The starting design is a nanobody that lays its long CDR3 loop between a helical face and a strand of its target, a bacterial site-specific recombinase. A structure prediction model supplies every structure and binding outcome here; none is measured.

Target: MENNGLFCTASTILEDTLKEKIVEAINVAVSGKNSFLAILKKNIETVLSEDLDESTAGIDKRLEELQTELIQKANLKEEYNNIVNEIYRLRDLRQETLSRNALRQDKRDRIAEMTDFLNTQTGDITEFDDKLVRKLIEKVIVYDDRLVVEFKSGLEIEVNL

Starting binder: QVQLQESGGGLVQAGGSLRLSCAASGTTFSIYQMGWYRQAPGKERELVASIDEDGDTNYADSVKGRFTISRDNAKNTVYLQMNSLKPEDTAVYYCAVLARKRGDSFGYRFYWGQGTQVTVSS

Predicted complex (target, then binder):
């Protein structure tokens, strides 16, 4: 703290200002909820839908075939290094596929939380609510003359300082 | 970033008309939706009207039939024709733009202007 009586409230003023601007950003979203609900629905339907999730069925079938071939090669005392290498490659690919699907599902969940908030909120919020902010907001980027409030749903709202 | 230039506010008698316009400039985003918010003293901010890039519109119930939103996509300009104005329409009117980040399928950024005063006297 650089405060020596003349500046004792500097960090408190900045924190209170930040909270007020975060509340302002949430209230912009509430005020425009019909427009933002339409955007969130479009994102789910066109970009983040479950129909875009990647299947692992082909990978799983090929892994089963390779595991059968491995046992046969081992029983015949034949070389099987190529089969082992392909099994590892496919297991890595499968994990990458599941990770991409999980990320897509997380984005769908974030949009659903925002959608539920907007559908249930009937007026402006009047004070900073830490639980609500943690639920809806990904981060706040501070610039000299403005804040950018990034919501977990992908909505970004800029407010002036 | 997106810069917004509002014009067209002023003082008008009840029953009169005003036309607001707002030009958006900037190059790093595609403009997806444009619209107008308003806030009267002591009241909550409300969305008045919005229009997307396909021309689909949305209006607050309090202005349906009296206000008409339109946009010129070539100029990135949105207009609000306000007819049959009432004292209750007195507010600061804010241009608003919802822009999609270029190359980002998930994120949208919301901008608004500094506002233009509309005053409707009886």
């Amino acid at each position: 703290m650089e405060n020596n009586g003349l500046f004792c409230t500097a960090s408190t003023i900045l924190e209170d200002t930040l909270k007020e601007k975060i509340v302002e950003a949430i209230n912009v979203a509430v005020s425009g909820k019909n427009s933002f609900l339409a955007i969130l629905k479009k994102n789910i339907e066109t970009v983040l839908s479950e129909d875009l999730d990647e299947s692992t069925a082909g990978i799983d079938k090929r892994l089963e075939e390779l595991q059968t071939e491995l046992i046969q090669k081992a029983n015949l005392k034949e070389e099987y290094n190529n089969i082992v290498n392909e099994i590892y490659r496919l297991r890595d690919l499968r994990q990458e596929t599941l990770s991409r699907n999980a990320l897509r599902q997380d984005k769908r969940d974030r949009i659903a939380e925002m959608t539920d908030f907007l559908n249930t909120q009937t007026g402006d919020i009047t004070e900073f609510d830490d639980k609500l902010v943690r639920k809806l907001i990904e981060k706040v980027i501070v610039y000299d003359d403005r804040l950018v409030v990034e919501f977990k749903s992908g909505l970004e709202i800029e407010v002036n300082l | 970033q997106v810069q917004l230039q509002e014009s067209g506010g002023g003082l008008v008698q009840a029953g009169g008309s005003l036309r607001l316009s707002c030009a958006a400039s900037g190059t790093t985003f595609s403009i997806y939706q444009m619209g107008w918010y308003r806030q009267a003293p002591g009241k909550e901010r409300e969305l008045v009207a919005s229009i997307d890039e396909d021309g689909d519109t949305n209006y607050a119930d309090s202005v349906k039939g009296r206000f008409t939103i339109s946009r010129d996509n070539a100029k990135n300009t949105v207009y609000l024709q306000m007819n049959s104005l009432k004292p209750e329409d007195t507010a600061v009117y804010y241009c608003a733009v919802l822009a999609r980040k270029r190359g980002d399928s998930f994120g949208y950024r919301f901008y608004w202007g500094q506002g233009t005063q509309v005053t409707v006297s009886s």

Numbering is sequential along each chain, with no antibody scheme applied. The binder's Tyr108 and Phe110 pair backbone to backbone with the target's Gly154–Glu158 stretch, while their side chains, along with Leu98 and Phe106, reach the helices. CDR1, CDR2 and the framework add contacts with target residues between Glu24 and Lys42.

If the binder is edited by Arg109→Lys, it is predicted to bind much more strongly. This CDR3 arginine forms a salt bridge with the target's Glu156, whereas lysine bridges both Glu156 and Glu158. Elsewhere, binder Glu53 and Arg100 gain bonds to target Lys42 and Asn43, though some contacts go, including binder Arg45's bridge to Glu24. Serving two acids with one charge plausibly helps, and this variant becomes the running best.

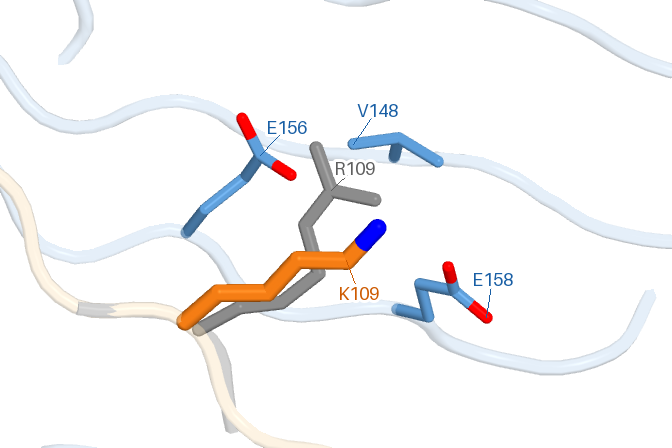
Arg109→Lys beside target Glu156 and Glu158, with the old side chain gray, the new one orange and target residues blue. In every panel, a dashed line is a polar contact in that particular model; some don't hold up in repeat predictions, and the text doesn't count them.

The Leu98→Ala variant is predicted to engage the target far less strongly than the running best. Leucine, near the base of CDR3, rests against the target's Ile39. With alanine the model cannot place the binder reliably, suggesting that a methyl group is too small to fill this hydrophobic space. Leucine stays.

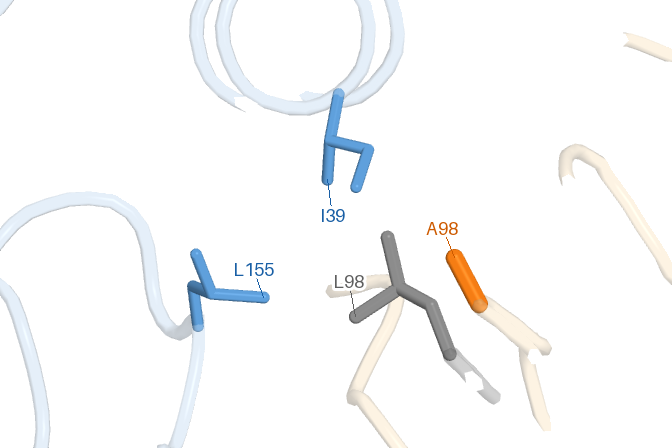
Leu98→Ala with target Ile39 and Leu155.

The next step looks at Phe106→Tyr. Predicted call: sharply reduced binding. The phenylalanine nestles among the target's Leu48, Lys107, Ile111, Ser153 and Gly154. Tyrosine adds only a hydroxyl, yet no dependable complex emerges, perhaps because the pocket has neither room nor a partner for a polar tip.

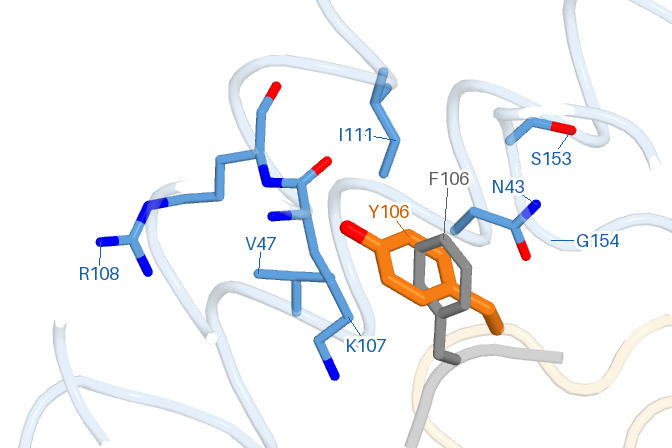
Phe106→Tyr among target Val47, Lys107, Ile111, Ser153 and Gly154.

Swapped into the running best, Phe106→Gln severely impairs predicted binding. A flexible amide replaces the ring in that same pocket, and the binder's placement becomes uncertain. Together with tyrosine, this suggests the site wants a wholly nonpolar side chain, so Phe106 remains.

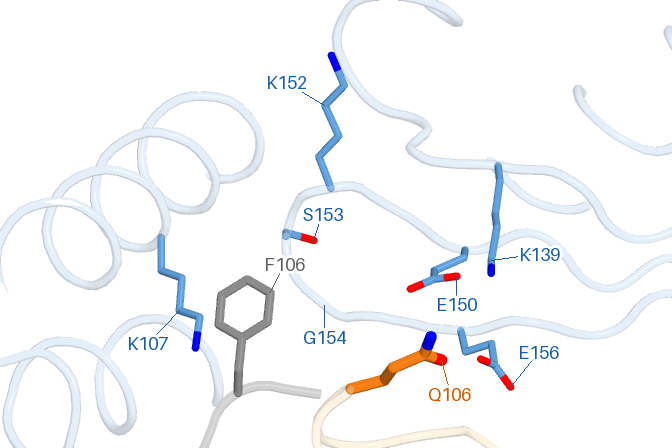
Phe106→Gln, overlaid on the earlier pose, near target Lys107, Ser153 and Gly154.

If we introduce Gln33→Tyr, Leu98→Arg and Tyr108→Arg together, we can expect much looser binding. Gln33, in CDR1, touches the target's Ser35, while Leu98 and Tyr108 both lean on Ile39. The variant has no convincing arrangement. Two positive charges against a hydrophobic patch are a likely problem, but the three swaps cannot be separated, and none is kept.

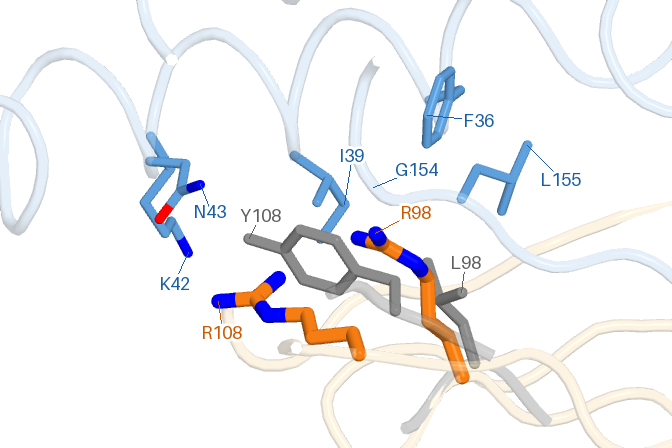
Tyr108→Arg and Leu98→Arg, overlaid on the earlier pose, around target Phe36, Ile39 and Leu155.

Edited by Tyr32→Gly, Asn58→Lys and Gly107→Val, the binder is predicted to bind far less strongly. Tyr32 in CDR1 covers the target's Ile39, Asn58 in CDR2 grazes Asn34, and Gly107 just brushes Gly154. The model finds no trustworthy fit. Lost packing at 32 or crowding at 107 could be responsible, and all three swaps are dropped.

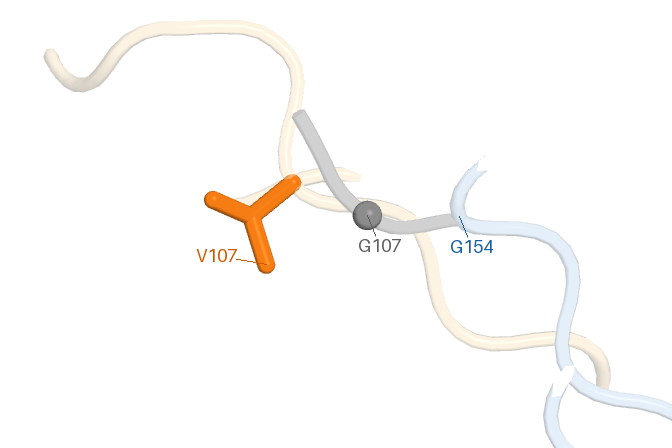
Gly107→Val, overlaid on the earlier pose, next to target Gly154.

The Gln33→Ile variant is predicted to engage the target more strongly than the running best, and replaces it. Both side chains contact the target's Ser35, so the contacts alone do not explain the gain. A nonpolar residue may simply sit more comfortably this close to target Ile39.

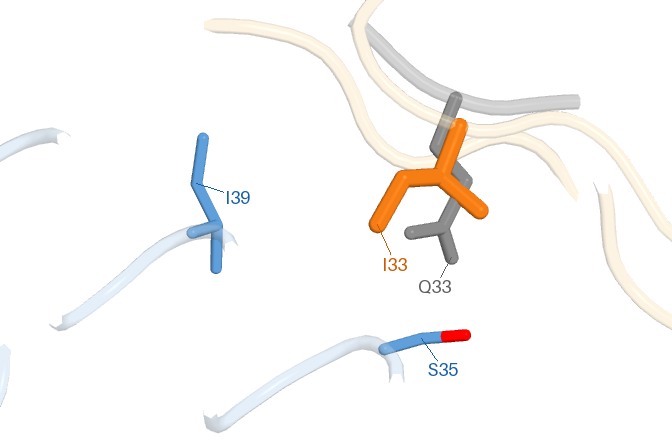
Gln33→Ile with target Ser35 and Ile39.

Next come Lys101→Arg, Phe106→Asp and Gly107→Leu. Predicted call: greatly reduced binding, with no reliable structure. Lys101 forms a salt bridge with the target's Glu156, which arginine could in principle preserve. Putting a charge in Phe106's pocket and bulk beside target Gly154 looks more disruptive, though no single swap can be blamed. The set is discarded.

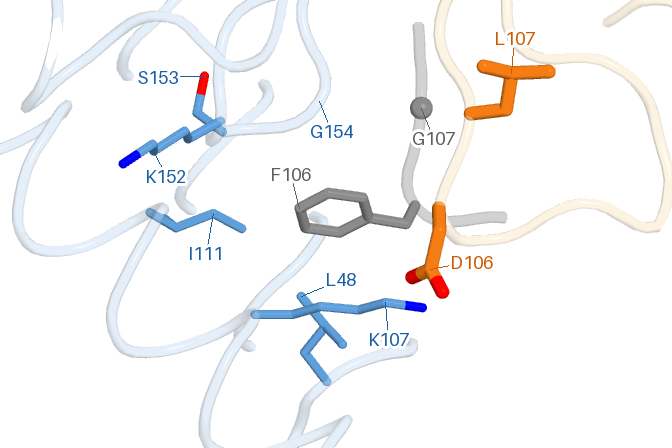
Phe106→Asp and Gly107→Leu, overlaid on the earlier pose, near target Leu48, Lys107, Ile111 and Gly154.

Swapped into the running best, Ser105→Leu heavily impairs predicted binding. This CDR3 serine only skims the target's Asn43 and Val47, yet with leucine the model cannot settle on a complex. Such light contacts do not account for the loss. Serine stays.

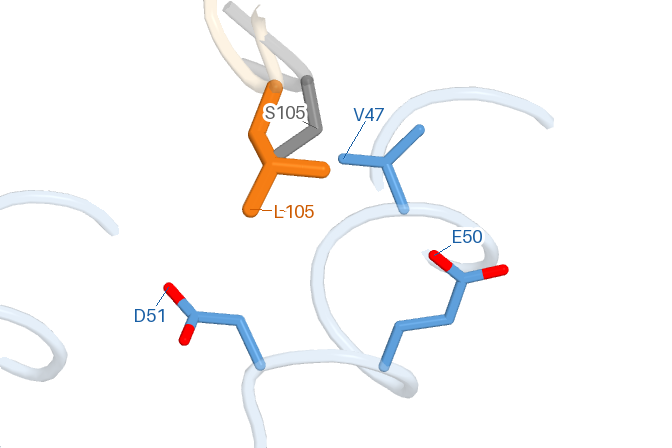
Ser105→Leu near target Val47, Glu50 and Asp51.

If we introduce Tyr32→Leu, predicted binding holds about steady. Leucine takes over the tyrosine's contact with the target's Ile39, and the binder's Ile33 now reaches that residue too. An aromatic ring seems unnecessary here, but the running best is unchanged.

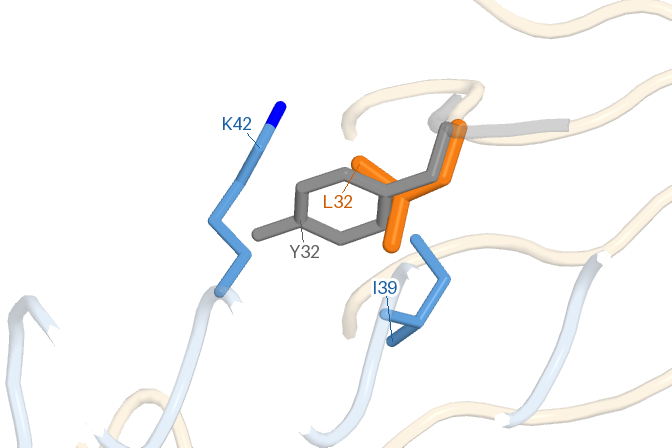
Tyr32→Leu with target Ile39 and Lys42.

If the binder is edited by Phe110→Lys, it is expected to bind much less strongly. The ring lies against the target's Val28, Phe36 and Ile157, while its backbone bonds to Glu156. Lysine yields no credible complex, probably because burying a charge among these nonpolar groups is costly. The swap is set aside.

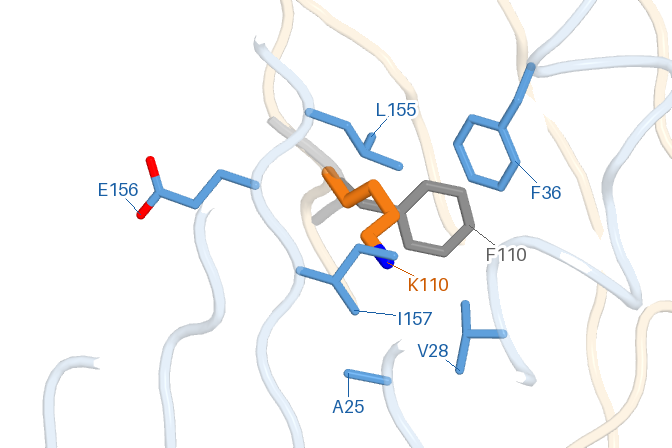
Phe110→Lys, overlaid on the earlier pose, among target Val28, Phe36 and Ile157.

The variant combining Tyr32→Leu, Tyr108→Phe and Phe110→Leu is predicted to engage the target more strongly, and becomes the running best. Leu32 keeps the contact with target Ile39, which Ile33 joins. Phe108 retains Ile39 and the backbone bonds to Gly154 and Glu156; it gives up the tyrosine's contacts with Leu40, Ser153, Gly154's surface and Leu155, and picks up Asn43. Leu110 keeps Ile157 and its backbone bond but loses Val28 and Phe36. Since Tyr32→Leu alone makes little difference, the gain probably involves the CDR3 swaps, though neither is isolated.

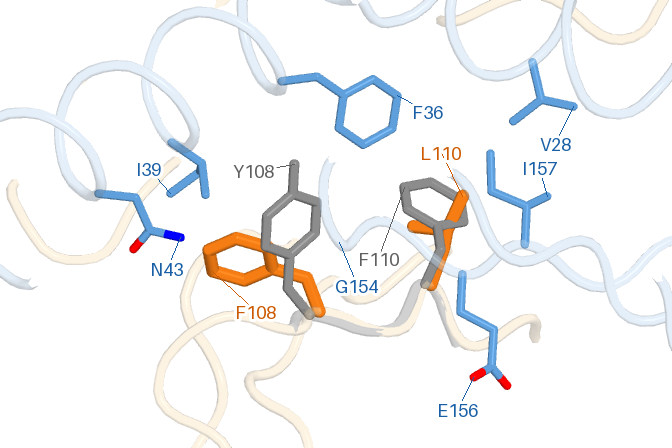
Tyr108→Phe and Phe110→Leu with target Val28, Phe36, Ile39, Asn43 and Ile157.

The next step revisits Ser105→Leu in this background. Predicted call: essentially no change, so serine stays. Leucine touches the target's Val47, as serine now does, and binder Lys101 loses some packing against Glu156. The same swap was very damaging earlier, so its effect apparently depends on the rest of the binder.

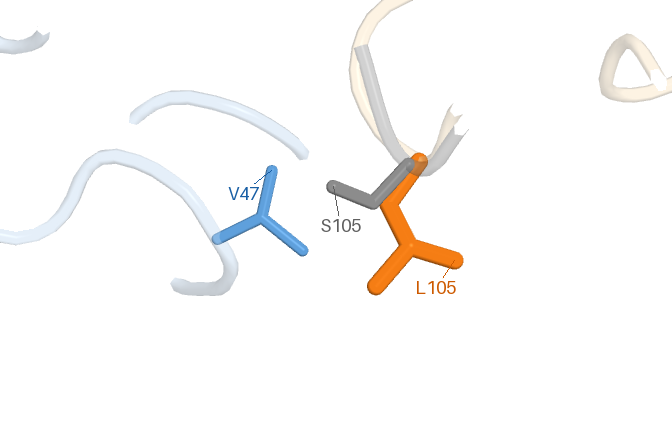
Ser105→Leu beside target Val47.

Swapped into the running best, Phe108→Arg greatly impairs predicted binding and is not kept. The backbone bonds survive, but the side chain leaves the target's Ile39 and Asn43 for Leu40 and Leu155. The whole binder shifts: Leu32 loses Ile39, Ile33 loses Ser35, and Ile33, Tyr37 and Leu47 meet target Phe36. Strand pairing alone seems insufficient without a ring against the helix.

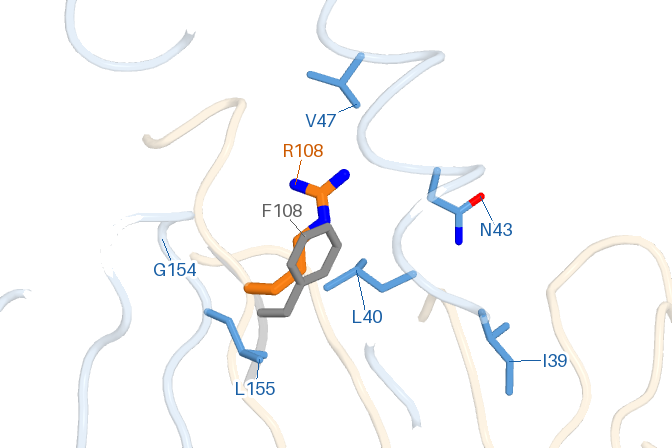
Phe108→Arg among target Ile39, Leu40, Asn43 and Leu155.

If we introduce Ser105→Phe, we can expect roughly steady binding. The ring contacts the target's Val47, just as serine does, and finds no further partner. Extra bulk appears to buy nothing at this edge, and serine remains.

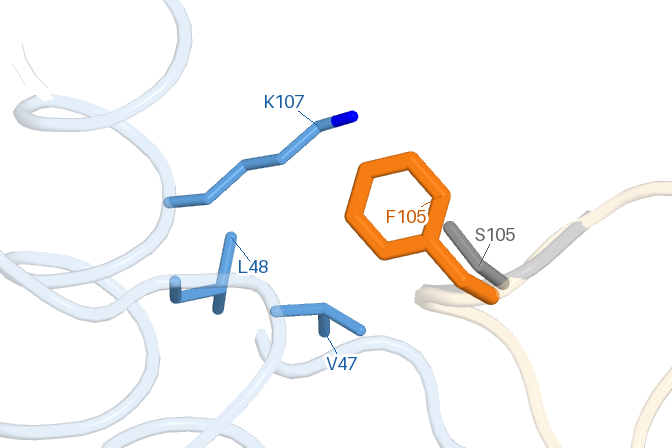
Ser105→Phe near target Val47, Leu48 and Lys107.

Edited by Ser105→Val, Phe106→Asp and Lys109→Phe, the binder is predicted to bind far less strongly. Val105 still touches the target's Val47. Asp106 forms a salt bridge with Lys107 but abandons the rest of the pocket, and Phe109 rests on Glu156 without either of lysine's salt bridges. The new ion pair apparently cannot offset these losses, whose separate costs are unknown.

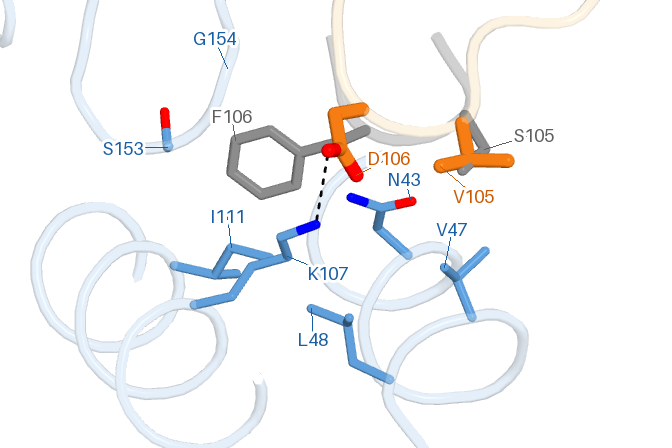
Phe106→Asp and Ser105→Val with target Val47, Leu48, Lys107 and Ile111.

The best design overall carries Tyr32→Leu, Gln33→Ile, Tyr108→Phe, Arg109→Lys and Phe110→Leu. Its interface is modelled with confidence, and its predicted binding is far stronger than the starting design's.

Final binder: QVQLQESGGGLVQAGGSLRLSCAASGTTFSILIMGWYRQAPGKERELVASIDEDGDTNYADSVKGRFTISRDNAKNTVYLQMNSLKPEDTAVYYCAVLARKRGDSFGFKLYWGQGTQVTVSS

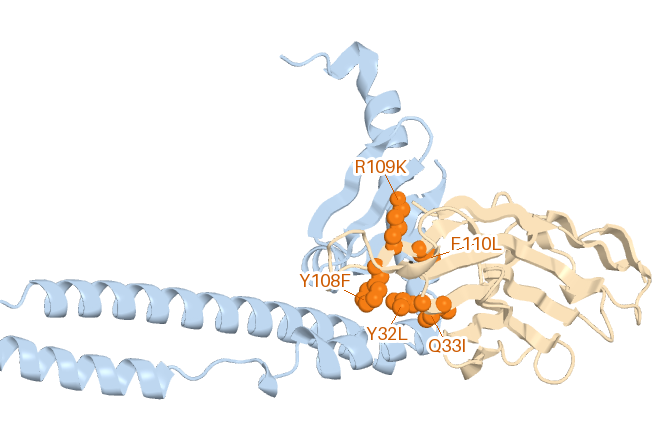
The final complex, with the target pale blue, the binder pale orange and the changed side chains as orange spheres.

Against this target, the predictions favor a CDR3 that pairs with the backbone at Gly154 and Glu156 while presenting nonpolar side chains around it. That means phenylalanine at binder position 106 for the Leu48/Ile111 pocket, a ring at 108 against Ile39, leucine at 98 by Phe36 and Ile39, and leucine or phenylalanine at 110 against Ile157. They also favor lysine at 109, facing Glu156 and Glu158, and hydrophobic residues at 32 and 33 over Ser35 and Ile39. Enlarging 105 brings no predicted benefit, and Gly107 is prudently left alone, although it is never tested singly. The changes to avoid are shrinking Leu98, adding polarity at 106, and placing a positive charge at 108 or 110.